The target is interferon a3 from Pseudocrenilabrinae.

Target sequence: MVTWTGLLFVLCGALTSALCCDWLTHYKQPSKEARDLLTLMGDQLTEQHPSGHPVRFPKHLYKQMRNSEVESKLVFIRDSLQLIFCLYRHDNLSAAPWGADKTEGFLTVIHRQITELSACVSTNSPANSRLRSYYRTLANSTLSCSGCSTASWQLLRKETKLRLDQLELLVASIRVPASASRRRSAATQQQQQQQRDTDTISEDCF

Starting antibody Fv, with heavy (HC) and light (LC) chains each numbered sequentially: VH: QVQLQQSRAELARPGASVKMSCKASGYTGPFYLDQWVKQRPGQALEWIGYILPYFDYTKNNQKFKDKATLTADKSSSTAYMQLSSLTSDDSAVYYCAREVGYNTYWGQGTTLTVSS VL: DIVLTQSPAILSVTPGDSVSLSCRASQSVGNYLHWYQQRSHESPRLLITYANRLASGIPSRFSGNGSGTDFTLNINSVETEDFGMYFCQQDRRFPATFGGGTKLEIK

Modelled complex:
Amino acid sequence: MVTWTGLLFVLCGALTSALCCDWLTHYKQPSKEARDLLTLMGDQLTEQHPSGHPVRFPKHLYKQMRNSEVESKLVFIRDSLQLIFCLYRHDNLSAAPWGADKTEGFLTVIHRQITELSACVSTNSPANSRLRSYYRTLANSTLSCSGCSTASWQLLRKETKLRLDQLELLVASIRVPASASRRRSAATQQQQQQQRDTDTISEDCF
Amino acid sequence: QVQLQQSRAELARPGASVKMSCKASGYTGPFYLDQWVKQRPGQALEWIGYILPYFDYTKNNQKFKDKATLTADKSSSTAYMQLSSLTSDDSAVYYCAREVGYNTYWGQGTTLTVSS
Amino acid sequence: DIVLTQSPAILSVTPGDSVSLSCRASQSVGNYLHWYQQRSHESPRLLITYANRLASGIPSRFSGNGSGTDFTLNINSVETEDFGMYFCQQDRRFPATFGGGTKLEIK
């Protein structure tokens, strides 16, 4: 026998997780700070395609995410930021020409967004394998050669900016309907999925 | 609710080392930051550094780079700080704090007394 | 290092008064400015994060504003439990730094 009060707690909990995400109201400033730091890391990033494009982003996955539910979009954004964090904490970033202060500032801004987003979603599963494979390939193409070239550093920065721009567009596609309170039944379905609490993160990030 | 339990007060001699602990409960996810802060009586709080256990990343205040070593055990949700080559200037209360989302939770502090 | 200067050093008030505490940074910290309360013999307690975001469980009589270098903590209708020390902290640039504090005491 489920009481009316118990049902209301379940609905409020689900709404608080996804639709009451404080990060959504404040994301523009840290997103801009991250992109500004990328600009400060070197020469102007061009809009041209790199010659011999060595890393392909899984465009179909991003297209799927644009059509997905709010929580799936938030999970994709958090997982992408986590993978970007792993990319920039790489040991070979110590050789980057822009210096440790800019790398540390970038990591700080990225990590804080991860922690804020994690309060908005309940899923702790590993990121999509195609997304992880993209970032692994990017790391291998740009960071596996010691003392990497100017082209490698520019590719890393350009790809990172493209991914951050995609995430901002994905956030902009998140709409909270004016009648969100009248959709409490969808929030009940979300609660049943929140019992799975796995802390499994790859030891190598990717 | 996140709660942090710090290890007991320490009494040490100059030149020794101590290792303090900070055990968290109430949050079991991977996305948190554990930081350490020093407070001497009548002085401003001093930031020592932080650790991101699931990213295996630390950032130390340069002032403490040879004094404090930050480690963590993810499986027990416990952060550690080792202070080495103790002097009387190391006598203080040491706090750990955990950042999760927009909140920062503080332990009760560990008092270190270094006496000759 | 970024120096945070808090004023006044001591603020004596009667319960029910409304007060404002100032924190000034030596260089811009954007909105990376946080406010803490520390009662006698207690740990710090987060009140405001990112200049104006109220921390969980903190009463709405607390509020913050400012950006860049000038920040204010407001307490509307001070209650007896509010007396103690108040610190600002920045973490825009490392090392993170704290202000020297404002003591809020009963008149």

Every structure and binding outcome here is a computed prediction, not a measurement.

The first candidate, LC Phe94Thr in CDR-L3, ranks better than the start and becomes the running best. The phenylalanine rests against target Thr108, whereas the smaller threonine only grazes target Glu104. Elsewhere, LC Asn31 gains a hydrogen bond to target Arg112, so the benefit may be indirect.

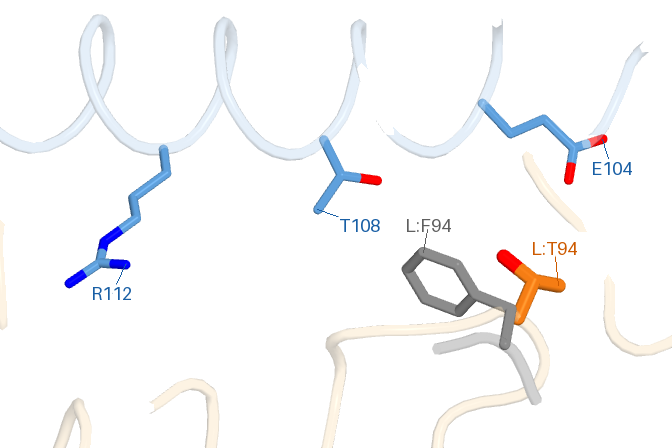
LC Phe94Thr, with the old side chain in gray, the new one in orange, and target Glu104, Thr108 and Arg112 in blue. The close-ups each come from a single predicted structure, whose polar contacts are dashed; the text goes by what most predictions agree on, which may be fewer bonds.

Pairing HC Phe55Tyr in CDR-H2 with LC Ser56Arg in CDR-L2 sends computed binding sharply down. HC Phe55 lies against target Gln82, Phe85 and Ile114, and its backbone hydrogen-bonds to target Arg89, while LC Ser56 has no lasting contact. The variant cannot be placed reliably. Burying a hydroxyl in this largely hydrophobic patch could be costly, though either substitution may be responsible.

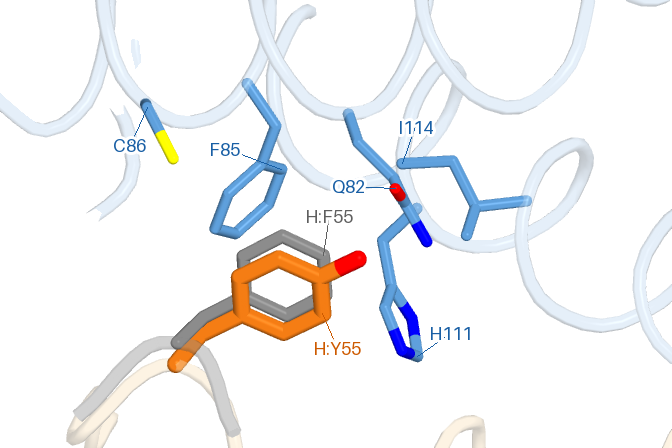
HC Phe55Tyr beside target Gln82, Phe85, Cys86, His111 and Ile114.

A candidate combining HC Tyr27Asn in CDR-H1 with HC Leu52Pro in CDR-H2 ranks worse. HC Tyr27 has no steady partner, and the asparagine merely brushes target Gln195 and Arg196. The leucine touches both target Phe85 and His111, but proline keeps only His111, suggesting poorer packing. Target Glu104 also trades its salt bridge with HC Lys59 for hydrogen bonds from HC Tyr50 and HC Tyr57.

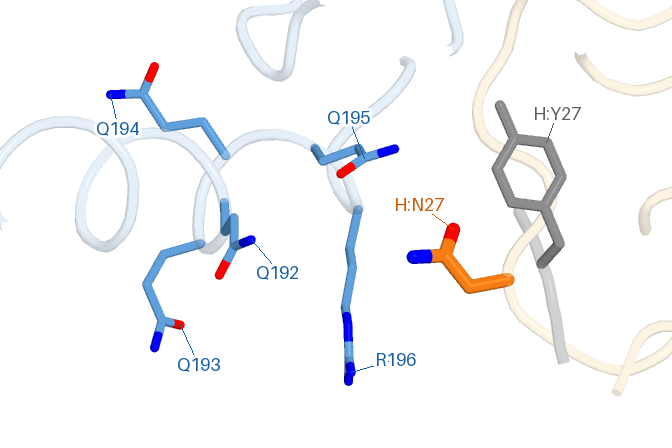
HC Tyr27Asn with the target stretch from Gln192 to Arg196.

HC Leu52Tyr with LC Ser56Thr is strongly disfavored by the calculation. The tyrosine meets target Phe85 and His111 just as leucine does, and LC position 56 stays out of contact. Target Arg112 gains salt bridges to HC Glu99 and LC Asp91 but loses LC Asn31 and LC Tyr32 as partners. These exchanges do not clearly explain the drop, although the larger ring may disturb the surrounding fit.

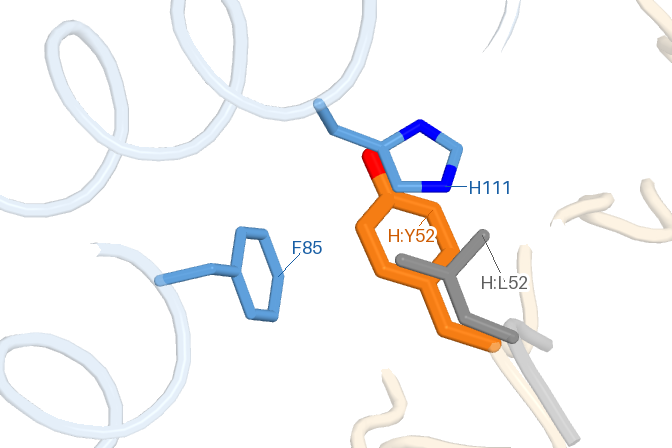
HC Leu52Tyr next to target Phe85 and His111.

With HC Phe31Ser in CDR-H1 and LC Tyr32Gln in CDR-L1, predicted affinity decreases steeply. In the running best, HC Phe31 nestles among target Arg78, Ile114, Ser118 and Ile201, and LC Tyr32 leans on target Glu33 and Arg112. No dependable binding arrangement emerges for the variant, plausibly because smaller polar side chains cannot replace two broad aromatic surfaces.

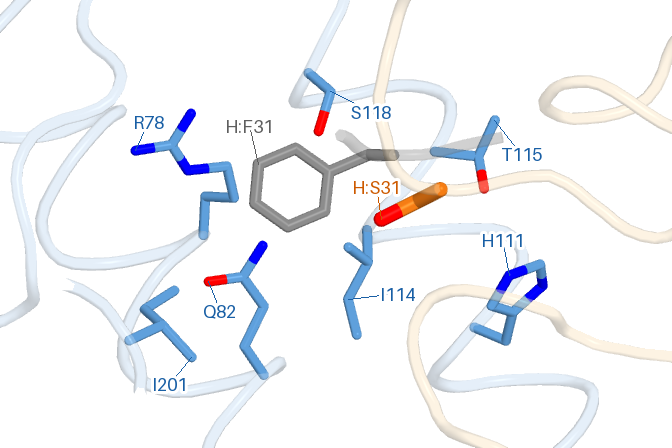
HC Phe31Ser among target residues including Arg78, Ile114, Ser118 and Ile201.

On its own, HC Tyr57Arg in CDR-H2 is predicted to be very damaging. The tyrosine covers target Phe85 and Leu107, and with arginine the antibody's position becomes uncertain. A flexible, charged side chain is probably a poor match for these hydrophobic partners.

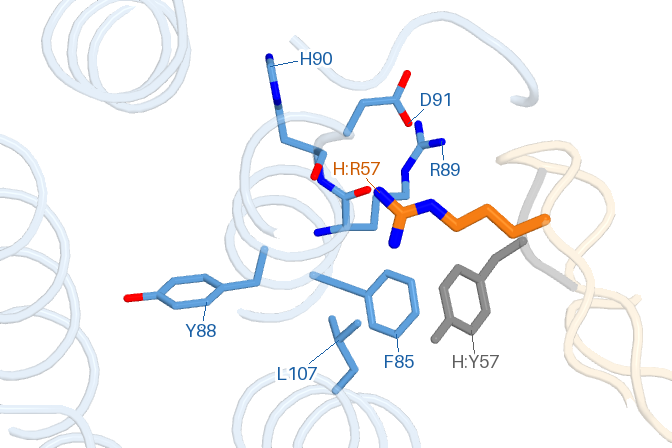
HC Tyr57Arg laid onto the earlier design's pose, with target Phe85, Tyr88, Arg89 and Leu107.

HC Gly29Asp and HC Phe31Tyr, both in CDR-H1, drive computed binding sharply up and give a new running best. Where glycine has no stable contact, aspartate touches target Ser118 and hydrogen-bonds to it. The tyrosine retains the ring's contacts with target Arg78 and Ile114, exchanges Ser118 and Ile201 for Gln82, and makes a backbone hydrogen bond to target His111. HC Tyr54 also reaches target Gln82, and LC Arg53 moves its salt bridge from target Glu116 to Asp22. Adding polar contacts while keeping a ring may explain the gain, but neither substitution can be credited alone.

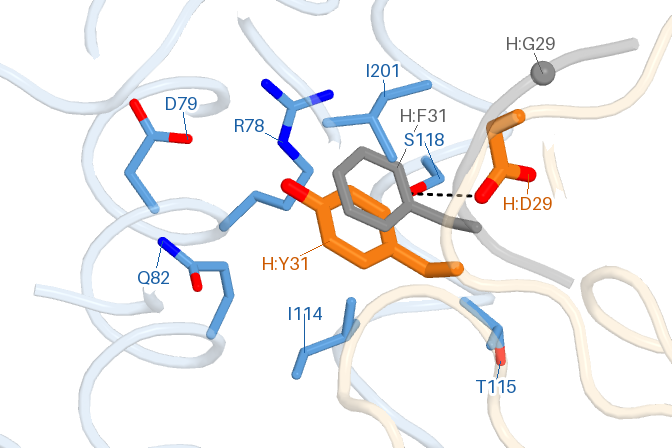
HC Gly29Asp and HC Phe31Tyr with target Arg78, Gln82, Ile114, Thr115 and Ser118.

Between those two positions, HC Pro30Thr ranks far worse. Proline sits against target Asn124, and threonine hydrogen-bonds to it instead. Other hydrogen bonds appear too, but HC Asp29 loses its packing against target Ser118, and HC Tyr31 its backbone bond to target His111. Proline restricts the backbone, so it may hold both neighbors in place.

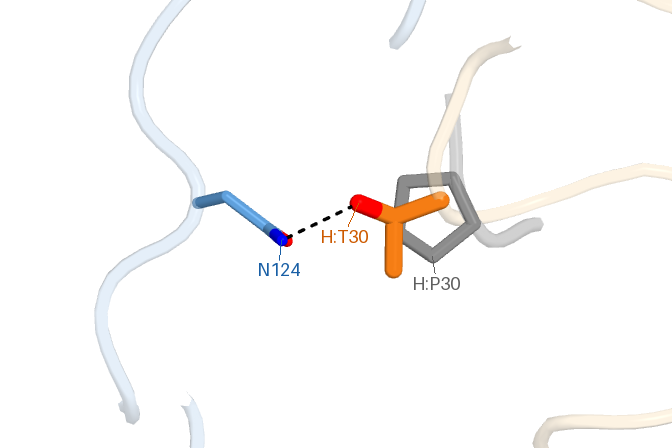
HC Pro30Thr beside target Asn124.

The calculation heavily disfavors HC Asp29Trp combined with LC Tyr50Trp in CDR-L2. Beforehand, the aspartate hydrogen-bonds to target Ser118 and the tyrosine presses against target Arg112. Afterward, no trustworthy pose is found. Tryptophan cannot accept hydrogen bonds as aspartate does, and either bulky ring might crowd the interface.

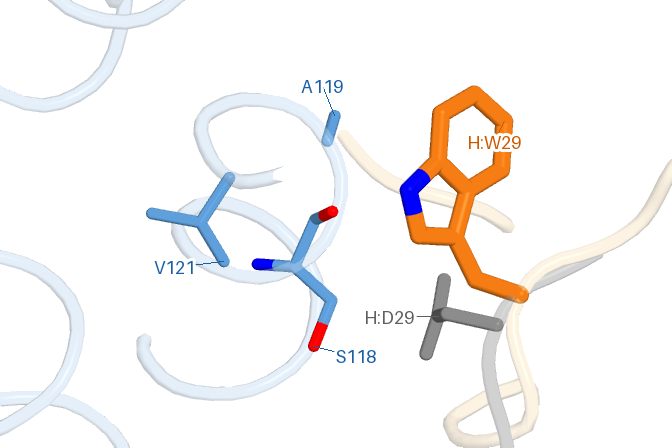
HC Asp29Trp near target Ser118, Ala119 and Val121.

With HC Leu52Ile in CDR-H2 and HC Val100Ser in CDR-H3, predicted affinity increases, and both join the running best. Isoleucine preserves leucine's contacts with target Phe85 and His111, while serine lightly touches target Thr115 where valine has no regular partner. HC Asp29 now meets and hydrogen-bonds to target Thr115, and HC Tyr31 gains a hydrogen bond to target Gln82. Together, the substitutions may help CDR-H1 settle against the target's helices.

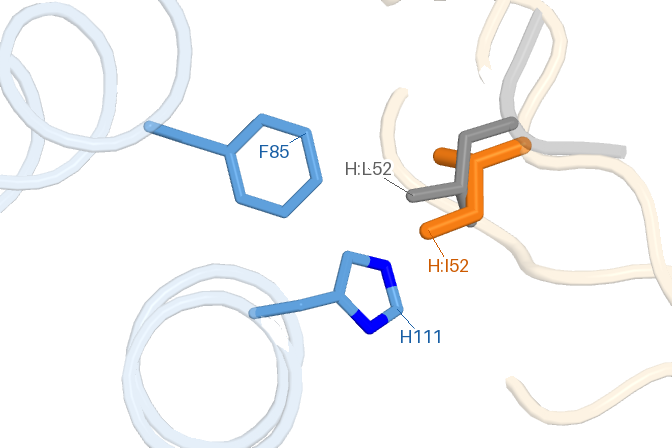
HC Leu52Ile alongside target Phe85 and His111.

HC Asp29Asn together with LC Arg92Asn in CDR-L3 ranks far worse. The aspartate's hydrogen bond to target Thr115 and the arginine's salt bridge to target Glu33 disappear as the antibody adopts a different pose. HC Asn29 now touches target Glu104, and LC Asn92 makes a backbone hydrogen bond to target Ser118. One or both of the removed charges may help set the original orientation.

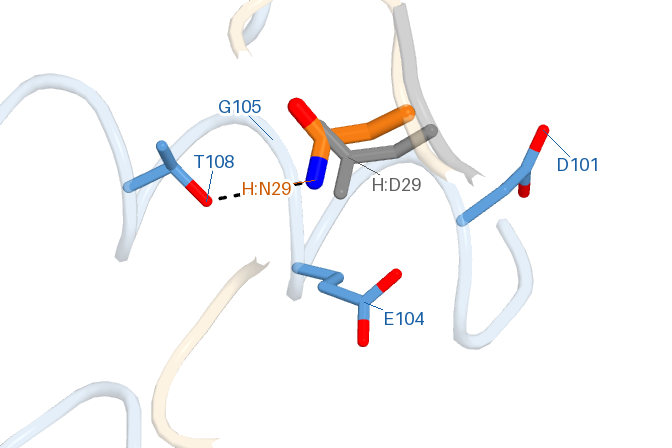
HC Asp29Asn, with the old binder laid onto the new pose, near target Asp101, Glu104, Gly105 and Thr108.

HC Tyr57Arg comes up again on the updated running best, and computed binding goes down steeply. The tyrosine's packing against target Phe85, Arg89 and Leu107 gives way to a salt bridge with target Glu104. The antibody shifts, separating HC Ile52 from target Phe85 and HC Asp29 from target Thr115. The new charge pair apparently cannot repay those losses.

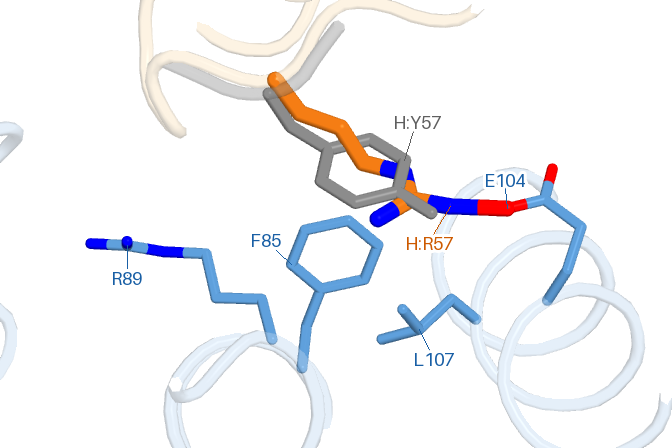
HC Tyr57Arg with target Phe85, Arg89, Glu104 and Leu107.

Combining HC Phe55Glu with LC Arg92Lys is predicted to be severely damaging. The ring's contacts with target Gln82, Phe85, Cys86 and Ile114 vanish, as does the arginine's salt bridge to target Glu33. The antibody relocates, with the glutamate hydrogen-bonding to the backbone of target Lys59 and His60. The lysine makes a backbone hydrogen bond to target Asn67 but sits near the like charge of target Lys73. A plausible cause is that the original hydrophobic patch cannot accommodate a carboxylate.

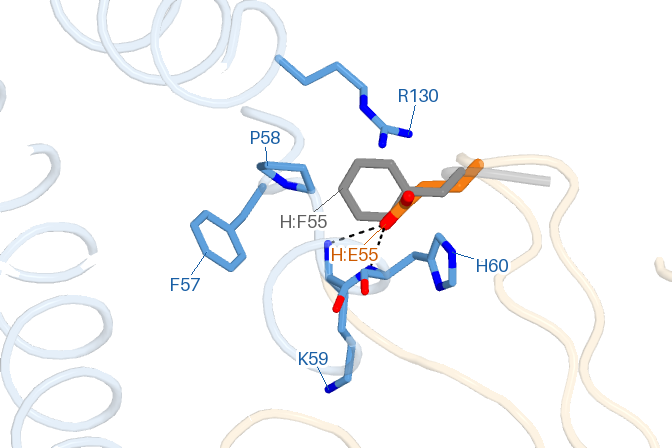
HC Phe55Glu, with the old binder laid onto the new pose, near target Phe57, Pro58, Lys59, His60 and Arg130.

LC Thr94Tyr is predicted to be tolerated, ranking about the same, and the running best keeps its threonine. A glancing contact with target Glu104 becomes equally faint contact with target Thr108 and Arg112. LC Tyr50 moves its packing from target Arg112 to Glu116, and LC Asp91 gains a backbone hydrogen bond to target Arg112. Since a ring fits here, size alone seems unlikely to explain the earlier gain from replacing phenylalanine.

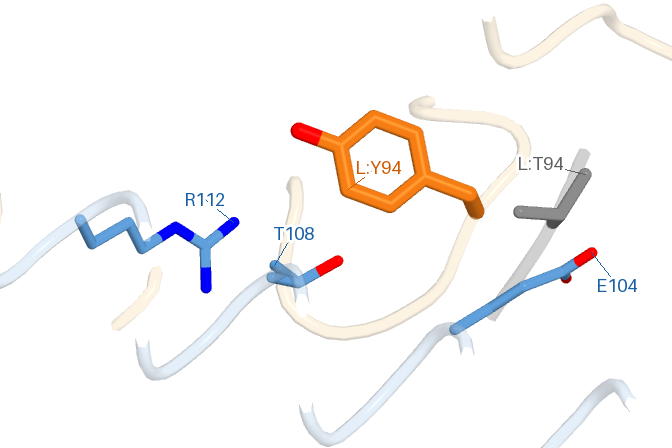
LC Thr94Tyr beside target Glu104, Thr108 and Arg112.

The best design overall carries HC Gly29Asp, HC Phe31Tyr, HC Leu52Ile, HC Val100Ser and LC Phe94Thr. It ranks far better than the start, and its interface is predicted with confidence.

Final sequence: VH: QVQLQQSRAELARPGASVKMSCKASGYTDPYYLDQWVKQRPGQALEWIGYIIPYFDYTKNNQKFKDKATLTADKSSSTAYMQLSSLTSDDSAVYYCARESGYNTYWGQGTTLTVSS VL: DIVLTQSPAILSVTPGDSVSLSCRASQSVGNYLHWYQQRSHESPRLLITYANRLASGIPSRFSGNGSGTDFTLNINSVETEDFGMYFCQQDRRTPATFGGGTKLEIK

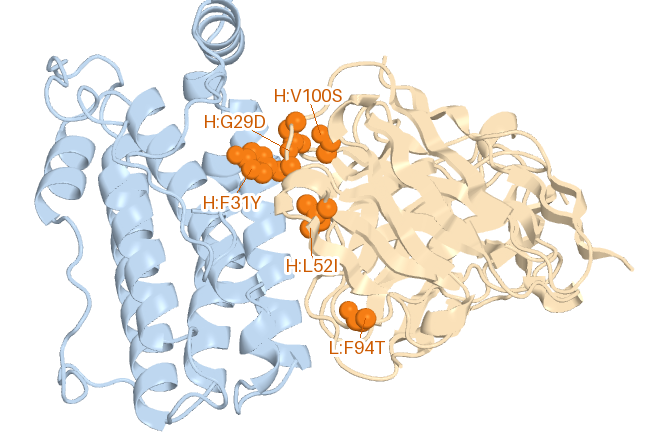
The whole final complex, with the target in pale blue, the binder in pale orange, and side chains that differ from the start as orange spheres.

Against this target, the predictions favor hydrophobic and aromatic coverage of the helical surface around its Phe85, Leu107, His111 and Ile114. That means tyrosines at HC 31 and 57, phenylalanine at HC 55, and a branched aliphatic side chain at HC 52. Around this core they favor polar partners: HC Asp29 at target Thr115 and Ser118, with HC Pro30 beside it. The best model also pairs HC Lys59 and LC Arg53, Arg92 and Arg93 with target Glu104, Asp22, Glu33 and Asp101, respectively. At LC 94, threonine and tyrosine serve about equally well.

The clearest substitutions to avoid are arginine at HC 57 and threonine at HC 30. Paired substitutions argue, less directly, against a hydroxyl or charge at HC 55, proline or tyrosine at HC 52, removing the rings at HC 31 and LC 32, and replacing HC Asp29. In these predictions, a new hydrogen bond or salt bridge seldom makes up for disturbing the packed core.